Fitting a minibinder to a hemerythrin-like protein

How do you hold on to a protein surface where oily and polar side chains sit side by side? The target here is a hemerythrin-like domain-containing protein from a Gammaproteobacteria bacterium. The site spans helices and a loop, mixing methionines and aromatic rings with glutamines and backbone polar groups. A binder has to cover the greasy parts without stranding polar atoms away from water.

The target sequence: MSKYELPVLSASDMPRVAFESMNDTHFEELELINKLGASLLEGLQDKHFYDDISDKLSLWVEHTREHFANENQLMENCSFPALAVHSGEHQRVIEQLEKIQAQWLDQHQVEPLAEYVFNDWVAWFDQHVNTMDMMTAQYLSQVFPESET

The starting design, a 93-residue minibinder: MSLKEGFELLKERIEGDEKLSEVLEELYEIVEIDDVDEAKEKVEEVKEKVKEIEEKKEKLLMNMLAEYVVLYLNGFSEEPLAEVLKGIAEKFQ

Modelled complex:
């Protein structure tokens, strides 16, 4: 039985929220994480994939920074009651991503990065979207009705 | 701000609203329950009462509070929940 299986996160398993632009951003992140996951599986067998892993990891980390910054801005614009808690969780995860990226670049150990991507991040993403994002999206949908449904 | 102080702040801000006060008091009682599964079941009962709130913003805020109580029961520290109580209280004049 394979320890890691693609996709990292399937589209059918991705939680959805009541504010569609957040869902769009989450789908973009899903695409990036699945491409990174594919490169990680190749890198377990072949170090020629290490540059590709670094490139895909960089794209994913930068997308996540923009993802969280955009959500934080939406929350700021409406004085969202749980802004400090939700944005604090975003900051915690960004620091976590930066640490795992630095460890990868320093040590080129595929297994620790793969464990984070396939297990730790997926578990966090599922819980975060189903809890904090769900509450934020419900609030945003009542304050900022989207023109597209 | 302590968790108790957060609940007391919001209680003061919604004073006079019987339904909101009932929901808040029940959530405060729930955070004292030792059995997490029992506490979570009671949160679901409170969420049913939240659905009866007519004002959309009030319903949304109380549901948000209930969800953050669940996060607390799942192991978040009390400071995040106290911050949410403060943020919600600021929405009541």
């Amino acid at each position: 039985m394979s320890k890691y299986e693609l996709p990292v996160l399937s589209a059918s398993d991705m939680p959805r929220v009541a504010f569609e632009s957040m869902n769009d951003t989450h789908f973009e992140e899903l695409e990036l994480i699945n491409k990174l996951g594919a490169s990680l599986l190749e890198g377990l067998q072949d170090k020629h994939f290490y540059d590709d892993i670094s490139d895909k990891l960089s794209l994913w980390v930068e997308h996540t920074r923009e993802h969280f910054a955009n959500e934080n801005q939406l929350m700021e614009n409406c004085s969202f009651p749980a802004l400090a808690v939700h944005s604090g969780e975003h900051q915690r995860v960004i620091e976590q991503l930066e640490k795992i990226q630095a460890q990868w670049l320093d040590q080129h150990q595929v297994e620790p990065l793969a464990e984070y991507v396939f297990n730790d991040w997926v578990a966090w993403f599922d819980q975060h979207v189903n809890t904090m994002d769900m509450m934020t999206a419900q609030y945003l949908s009542q304050v900022f009705p989207e023109s597209e449904t | 701000m302590s968790l108790k102080e957060g609940f007391e702040l919001l209680k003061e801000r919604i004073e006079g609203d019987e339904k909101l006060s009932e929901v808040l008091e029940e959530l405060y009682e729930i955070v004292e329950i030792d059995d997490v599964d029992e506490a979570k079941e009671k949160v679901e009962e409170v969420k049913e009462k939240v659905k009866e709130i007519e004002e959309k913003k009030e319903k949304l805020l109380m549901n948000m509070l209930a969800e953050y109580v669940v996060l607390y029961l799942n192991g978040f520290s009390e400071e995040p929940l106290a911050e949410v109580l403060k943020g919600i209280a600021e929405k009541f004049q």

The binder meets the site with helices 4 and 5 and the loop between them. Each candidate mutates the running best and is compared with it. All structures and outcomes here come from a computer model's reading of the interface, and none has been measured in a lab.

1. What does V84→M/G87→M do? In the binder's helix 5, V84 rests on target A82 and V85, while G87 grazes target P81. Prediction: this candidate binds far worse. The model cannot place it on the target with confidence. Two long side chains may be too much for a spot where the helix runs close to the target's loop.

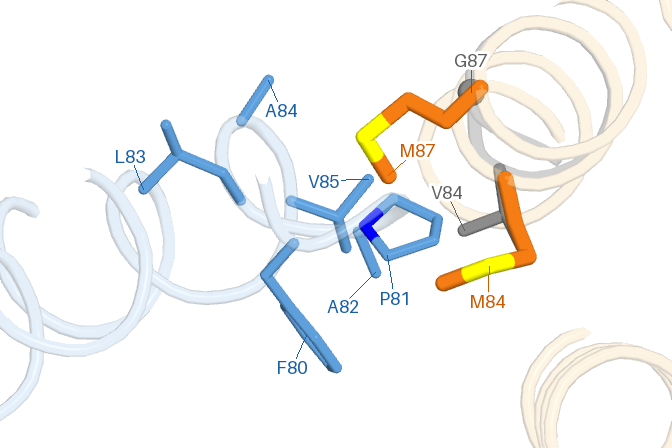
V84→M/G87→M laid onto the earlier pose near target P81, A82 and V85, with old side chains gray, new ones orange and target residues blue. Only one of the repeated predictions is pictured each time, with dashes for its possible hydrogen bonds; the text follows the consensus of the predictions, so the two can differ.

2. How does L60→F/E67→Q fare? Both sit in binder helix 4, L60 against target Q138 and Y139, and E67 against target M135. Prediction: much worse binding. F60 keeps the leucine's partners and adds target M135, but Q67 only brushes target T131 and M135. The ring may fit awkwardly, or the looser contact at 67 may be the cost.

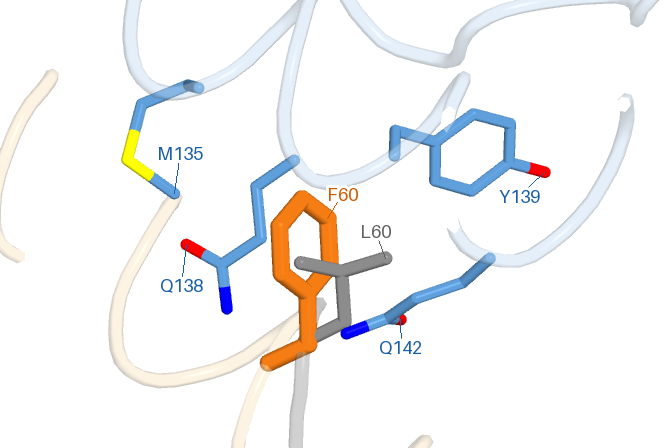
L60→F beside target M135, Q138, Y139 and Q142.

3. What about P80→V/E83→W in helix 5? Binder P80 lies against target V85, and E83 skims target P81 and V85. Prediction: binding is far worse. V80 keeps the proline's contact, and the big tryptophan engages no more than the glutamate did. Despite gains elsewhere, binder Y68, L71 and V84 lose target V85, M132 and A82 respectively, suggesting that the central packing is disturbed.

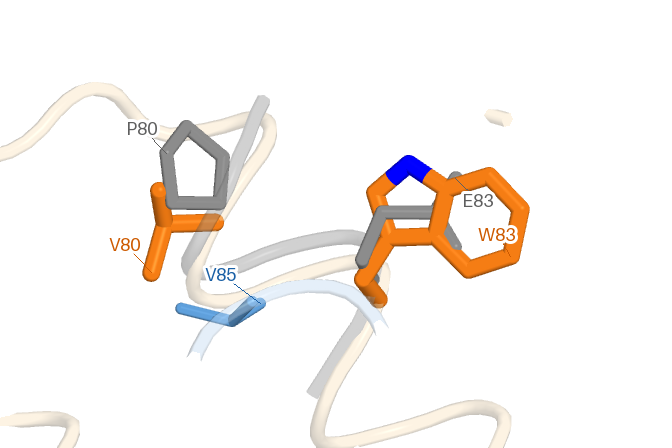
P80→V/E83→W next to target V85.

4. Where does M64→F/F92→Y lead? Binder M64, in helix 4, nestles among target F80, P81 and M135, while F92 in helix 5 has no regular partner on the target. Prediction: the pair binds much worse. No reliable pose emerges. A rigid ring may not fit where methionine can bend, though the change at 92 could also contribute.

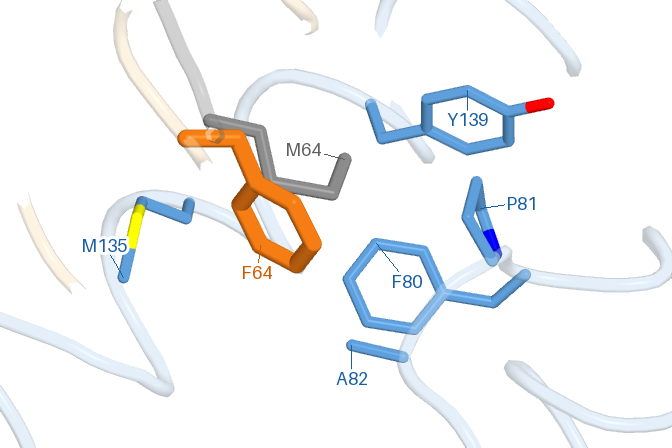
M64→F among target F80, P81, M135 and Y139.

5. What happens with V84→M/K91→L? Binder V84 touches target A82 and V85. Further along helix 5, K91 leans on target P81 and hydrogen-bonds to the backbone of target S79. Prediction: far worse binding. The model finds no convincing placement. Leucine's side chain cannot make that hydrogen bond, and M84 has now appeared in two candidates without a settled pose, so either could be responsible.

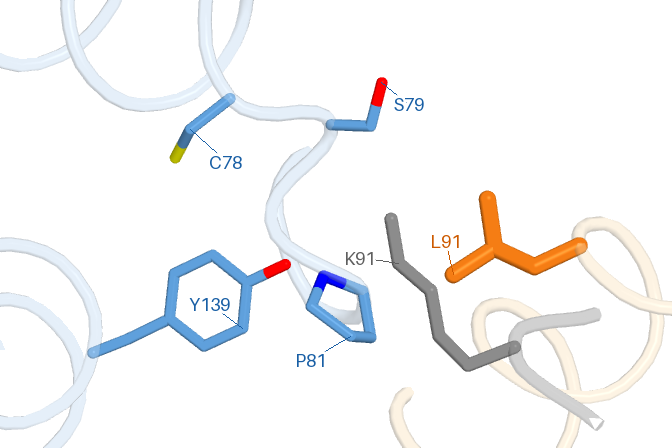
K91→L near target S79, P81 and Y139.

6. How do the aromatics of M64→Y/K91→W compare? Binder M64 contacts target F80, P81 and M135, and K91 contacts target S79 and P81. Prediction: binding becomes much worse. Again the pose is too uncertain to read. Bulky rings replace flexible chains on both sides of target P81, which plausibly crowds the loop.

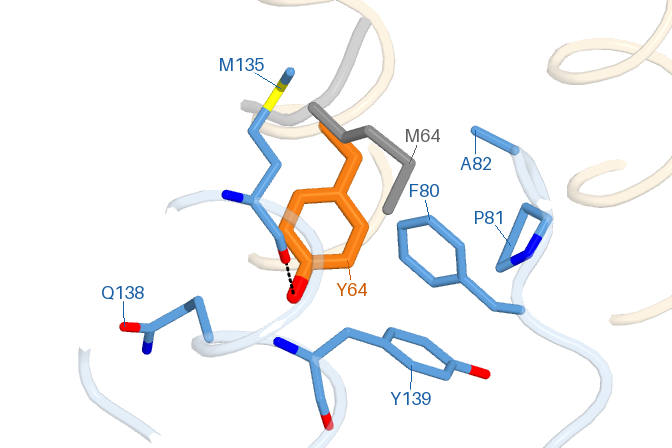
M64→Y near target F80, P81, M135 and Y139.

7. What comes of V69→T/E83→K? Binder V69, in helix 4, makes no steady contact with the target, and E83 only grazes target P81 and V85. Prediction: this one binds worse. T69 stays off the interface, while K83 settles on target V85 and binder K56 reaches target Q142. Those gains do not explain the result; a polar threonine might weaken the binder's own helix packing.

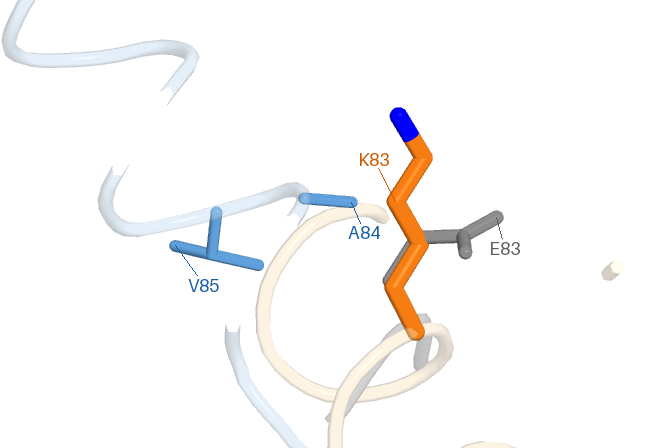
E83→K beside target A84 and V85.

8. What is the effect of L60→M/F76→M? Binder L60 sits on target Q138 and Y139, and F76, in the connecting loop, sits on target M132. Prediction: worse binding. M60 extends its reach to target Q142, but M76 leaves target M132 and barely meets target V85. The loop may have given up one foothold without securing another.

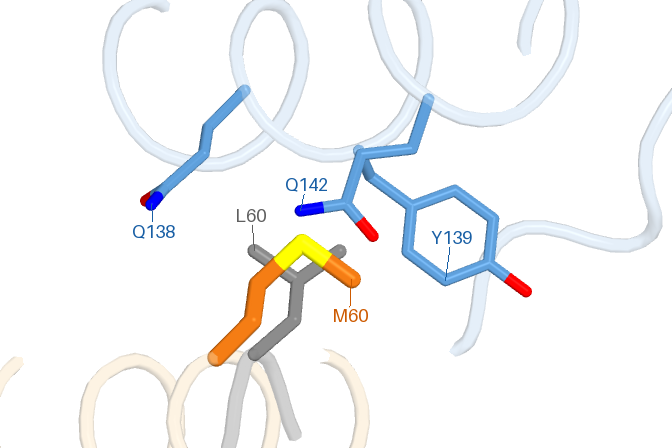
L60→M with target Q138, Y139 and Q142.

9. How does K57→E/E83→N turn out? Binder K57, early in helix 4, has no lasting target contact, and E83 lightly touches target P81 and V85. Prediction: the candidate binds far worse. E57 forms a hydrogen bond to target Y139, but binder L60 trades that tyrosine for target Q142, and N83 remains peripheral. The new polar bond may come at the expense of more useful nonpolar packing.

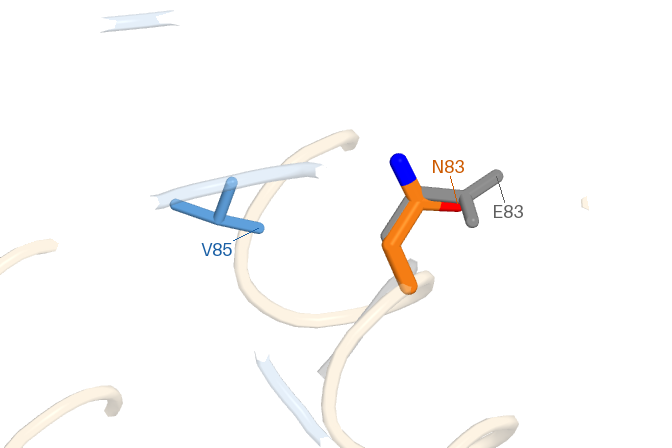
E83→N near target V85.

10. What does E67→L/G87→Y bring? Binder E67 lies on target M135, and G87 just reaches target P81. Prediction: much worse binding. The model offers no trustworthy pose. Tyrosine may need room that the glycine position lacks, so this says little about leucine at 67 on its own.

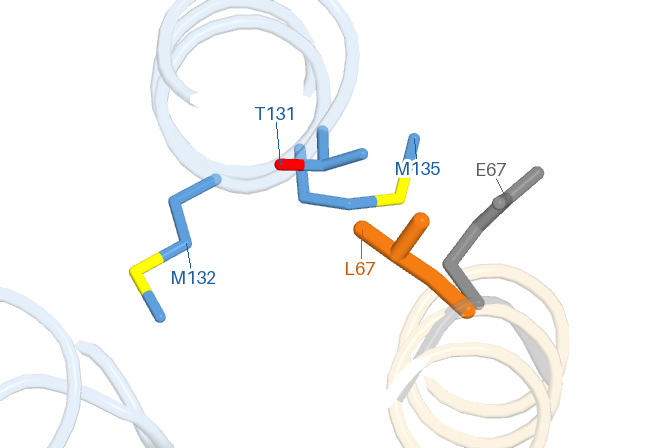
E67→L laid onto the earlier pose, by target T131, M132 and M135.

11. What about K42→A/E67→V? Binder K42 is in helix 3, with no steady target contact, and E67 lies on target M135. Prediction: this candidate binds better. V67 packs against both target T131 and M135, binder K56 and L60 pick up target Q142, and A42 stays out of contact. A compact, uncharged side chain probably suits the threonine methyl and the methionine better than a carboxylate does, although A42 may help indirectly. Both mutations enter the running best.

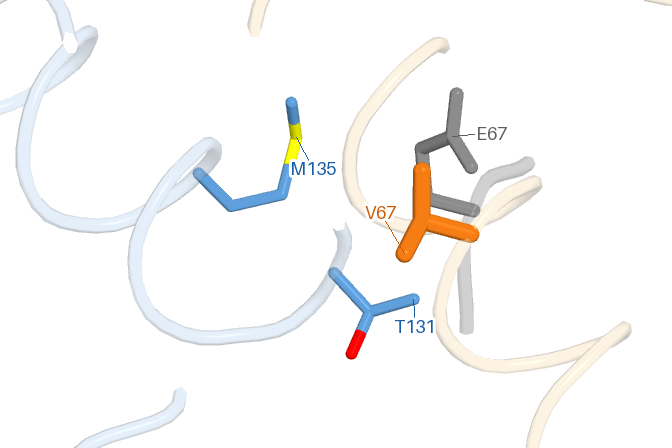
E67→V with target T131 and M135.

12. How does L60→A/M64→L fare? Binder L60 now spans target Q138, Y139 and Q142, and M64 contacts target F80, P81 and M135. Prediction: binding is far worse. L64 keeps the methionine's partners, but A60 manages only a faint touch on target Q142. Alanine seems too short to cover this patch, though a branched leucine at 64 may also fit less well.

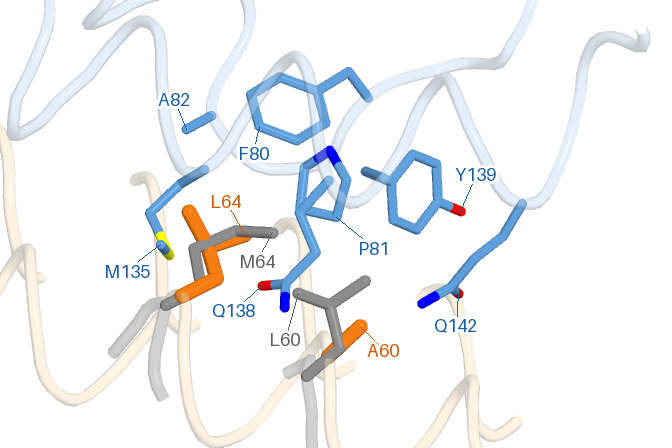
L60→A/M64→L among target F80, P81, M135, Q138, Y139 and Q142.

13. What happens with F76→L/P80→G? Binder F76 rests on target M132 and P80 on target V85. Prediction: better binding. L76 moves onto target V85, which G80 now only grazes, and binder Y68 adds target M135. Removing the proline may let the leucine settle against the valine, a contact M76 hardly made with proline present, but the two effects cannot be separated. This pair is carried forward in the running best.

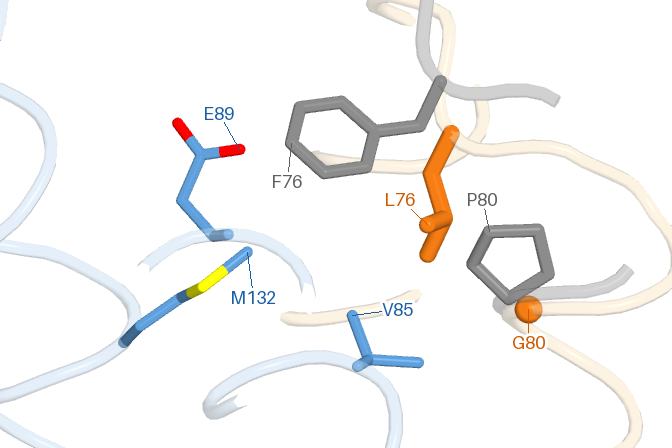
F76→L/P80→G near target V85, E89 and M132.

14. Where does G87→M/K91→I lead? Binder G87 skims target P81. In the running best, K91 lies on that proline and hydrogen-bonds to both target Y139 and the backbone of target S79. Prediction: the result binds much worse. M87 packs on target P81 and A82, and I91 retains the proline, but the lysine's hydrogen bonds are gone. Extra nonpolar contact apparently cannot replace them, or the methionine crowds the loop.

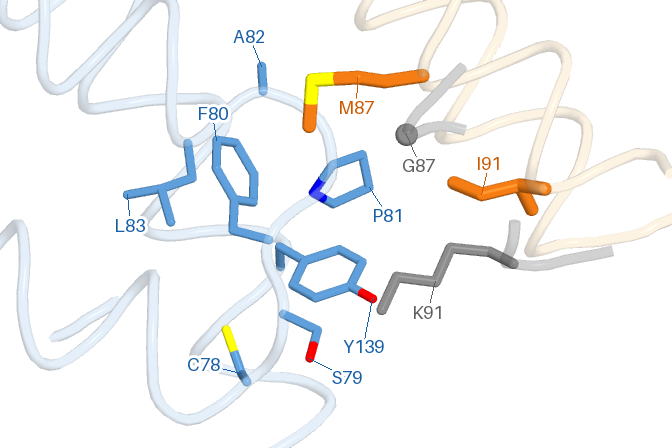
G87→M/K91→I around target S79, P81, A82 and Y139.

15. What does N63→I/L71→V do in helix 4? Binder N63 brushes target M135 and Q138, while L71 covers target T131 and M132. Prediction: far worse binding. The binder shifts on the target, and neither new residue holds a steady contact. Valine may be too short to anchor this end of the helix, and adding two beta-branched residues could also strain it.

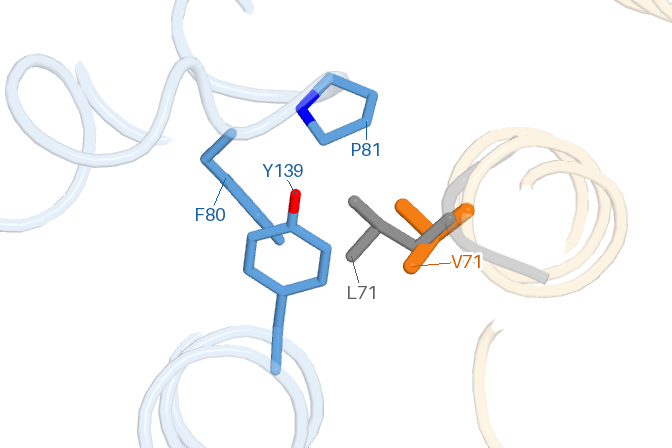
L71→V, with the old binder laid onto the new pose and target F80, P81 and Y139 drawn.

16. What is the effect of K57→L/V67→E? Binder K57 grazes target Q142, and V67 sits on target T131 and M135. Prediction: this candidate binds much worse. It has no dependable pose. Returning a charge to the nonpolar contact at 67 is a plausible cost, but the starting design docked with glutamate there, so L57 or the changed surroundings probably matter too.

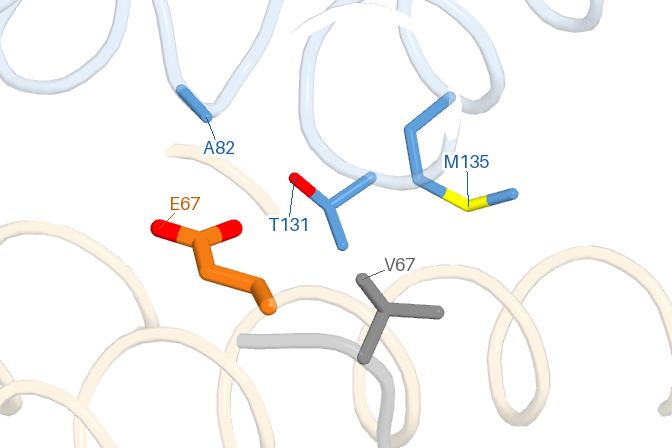
V67→E laid onto the earlier pose, near target A82, T131 and M135.

17. How does V67→E/K91→Y compare? Binder V67 touches target T131 and M135, and K91 engages target S79, P81 and Y139. Prediction: binding is worse. E67 keeps only target M135, and Y91 has no steady partner, though binder K57 now leans on target Y139. The lost threonine contact and the lost hydrogen bonds could each contribute.

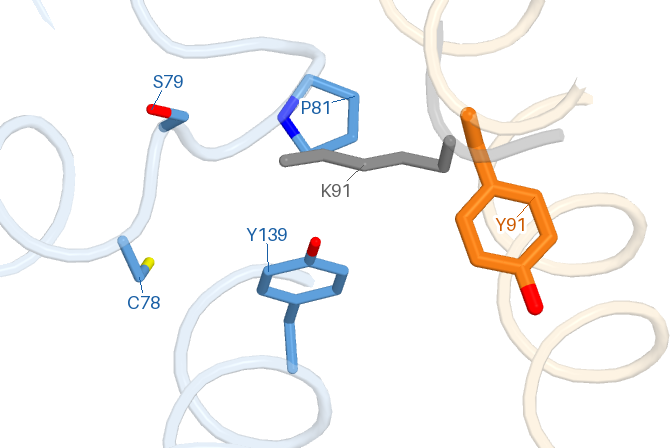
K91→Y near target S79, P81 and Y139.

18. What comes of K56→M/L71→F? In binder helix 4, K56 lies against target Q142, and L71 against target T131 and M132. Prediction: far worse binding. F71 keeps both partners, but M56 barely reaches the glutamine, binder V67 loses target T131, and binder Y68 loses target M135. The larger ring may prop the helix away from the surface, with the weaker contact at 56 perhaps adding to the loss.

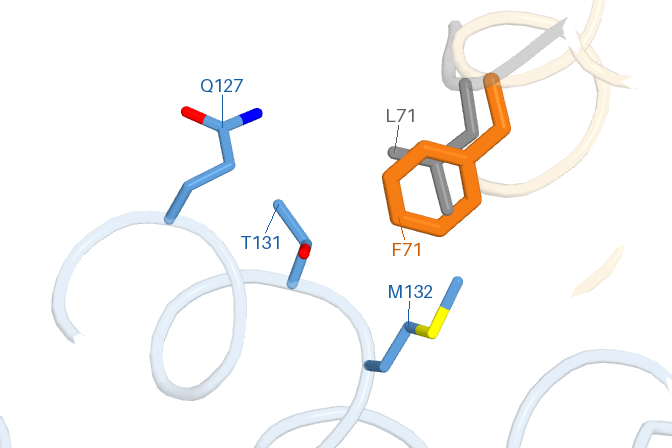
L71→F beside target Q127, T131 and M132.

The overall best is candidate 13, which carries K42→A/E67→V/F76→L/P80→G. It is predicted to bind far better than the starting design, and its modelled interface is confident.

The final sequence: MSLKEGFELLKERIEGDEKLSEVLEELYEIVEIDDVDEAKEAVEEVKEKVKEIEEKKEKLLMNMLAVYVVLYLNGLSEEGLAEVLKGIAEKFQ

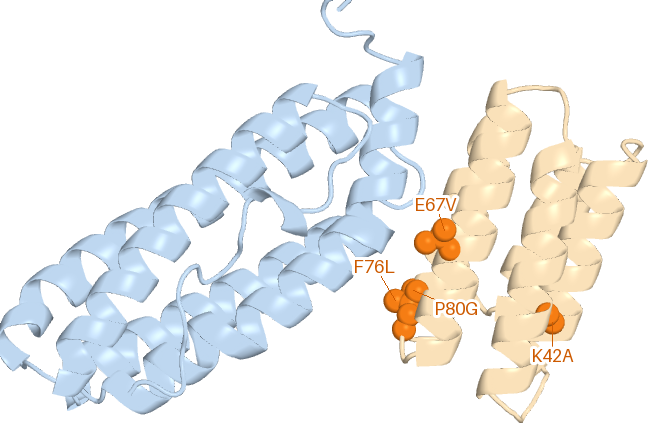
The whole final complex, with the target pale blue, the binder pale orange and the side chains that differ from the start as orange spheres.

So what does this target want? The predictions favor a closely fitted nonpolar stripe along binder helix 4: leucine at 60 over target Q138, Y139 and Q142; flexible methionine at 64 among target F80, P81 and M135; compact valine at 67 on target T131 and M135; and leucine at 71 on target T131 and M132. Binder Y68, never mutated, bridges target A82, V85, M132 and M135.

Around that stripe, they favor leucine at binder 76 against target V85, paired with glycine at 80, and small residues facing the target's loop, valine at 84 and glycine at 87. Lysines hold the edges, with binder K56 on target Q142 and K91 hydrogen-bonding to target Y139 and the S79 backbone.

The predictions argue against aromatic rings at binder 60, 64 or 71, extra bulk at 84 or 87, shorter side chains at 60 or 71, glutamate at 67, and replacing K91. Because every candidate changes two residues, each of these preferences is an inference. Across them, the model favors side chains that fit while preserving their neighbors' contacts over ones that simply add surface.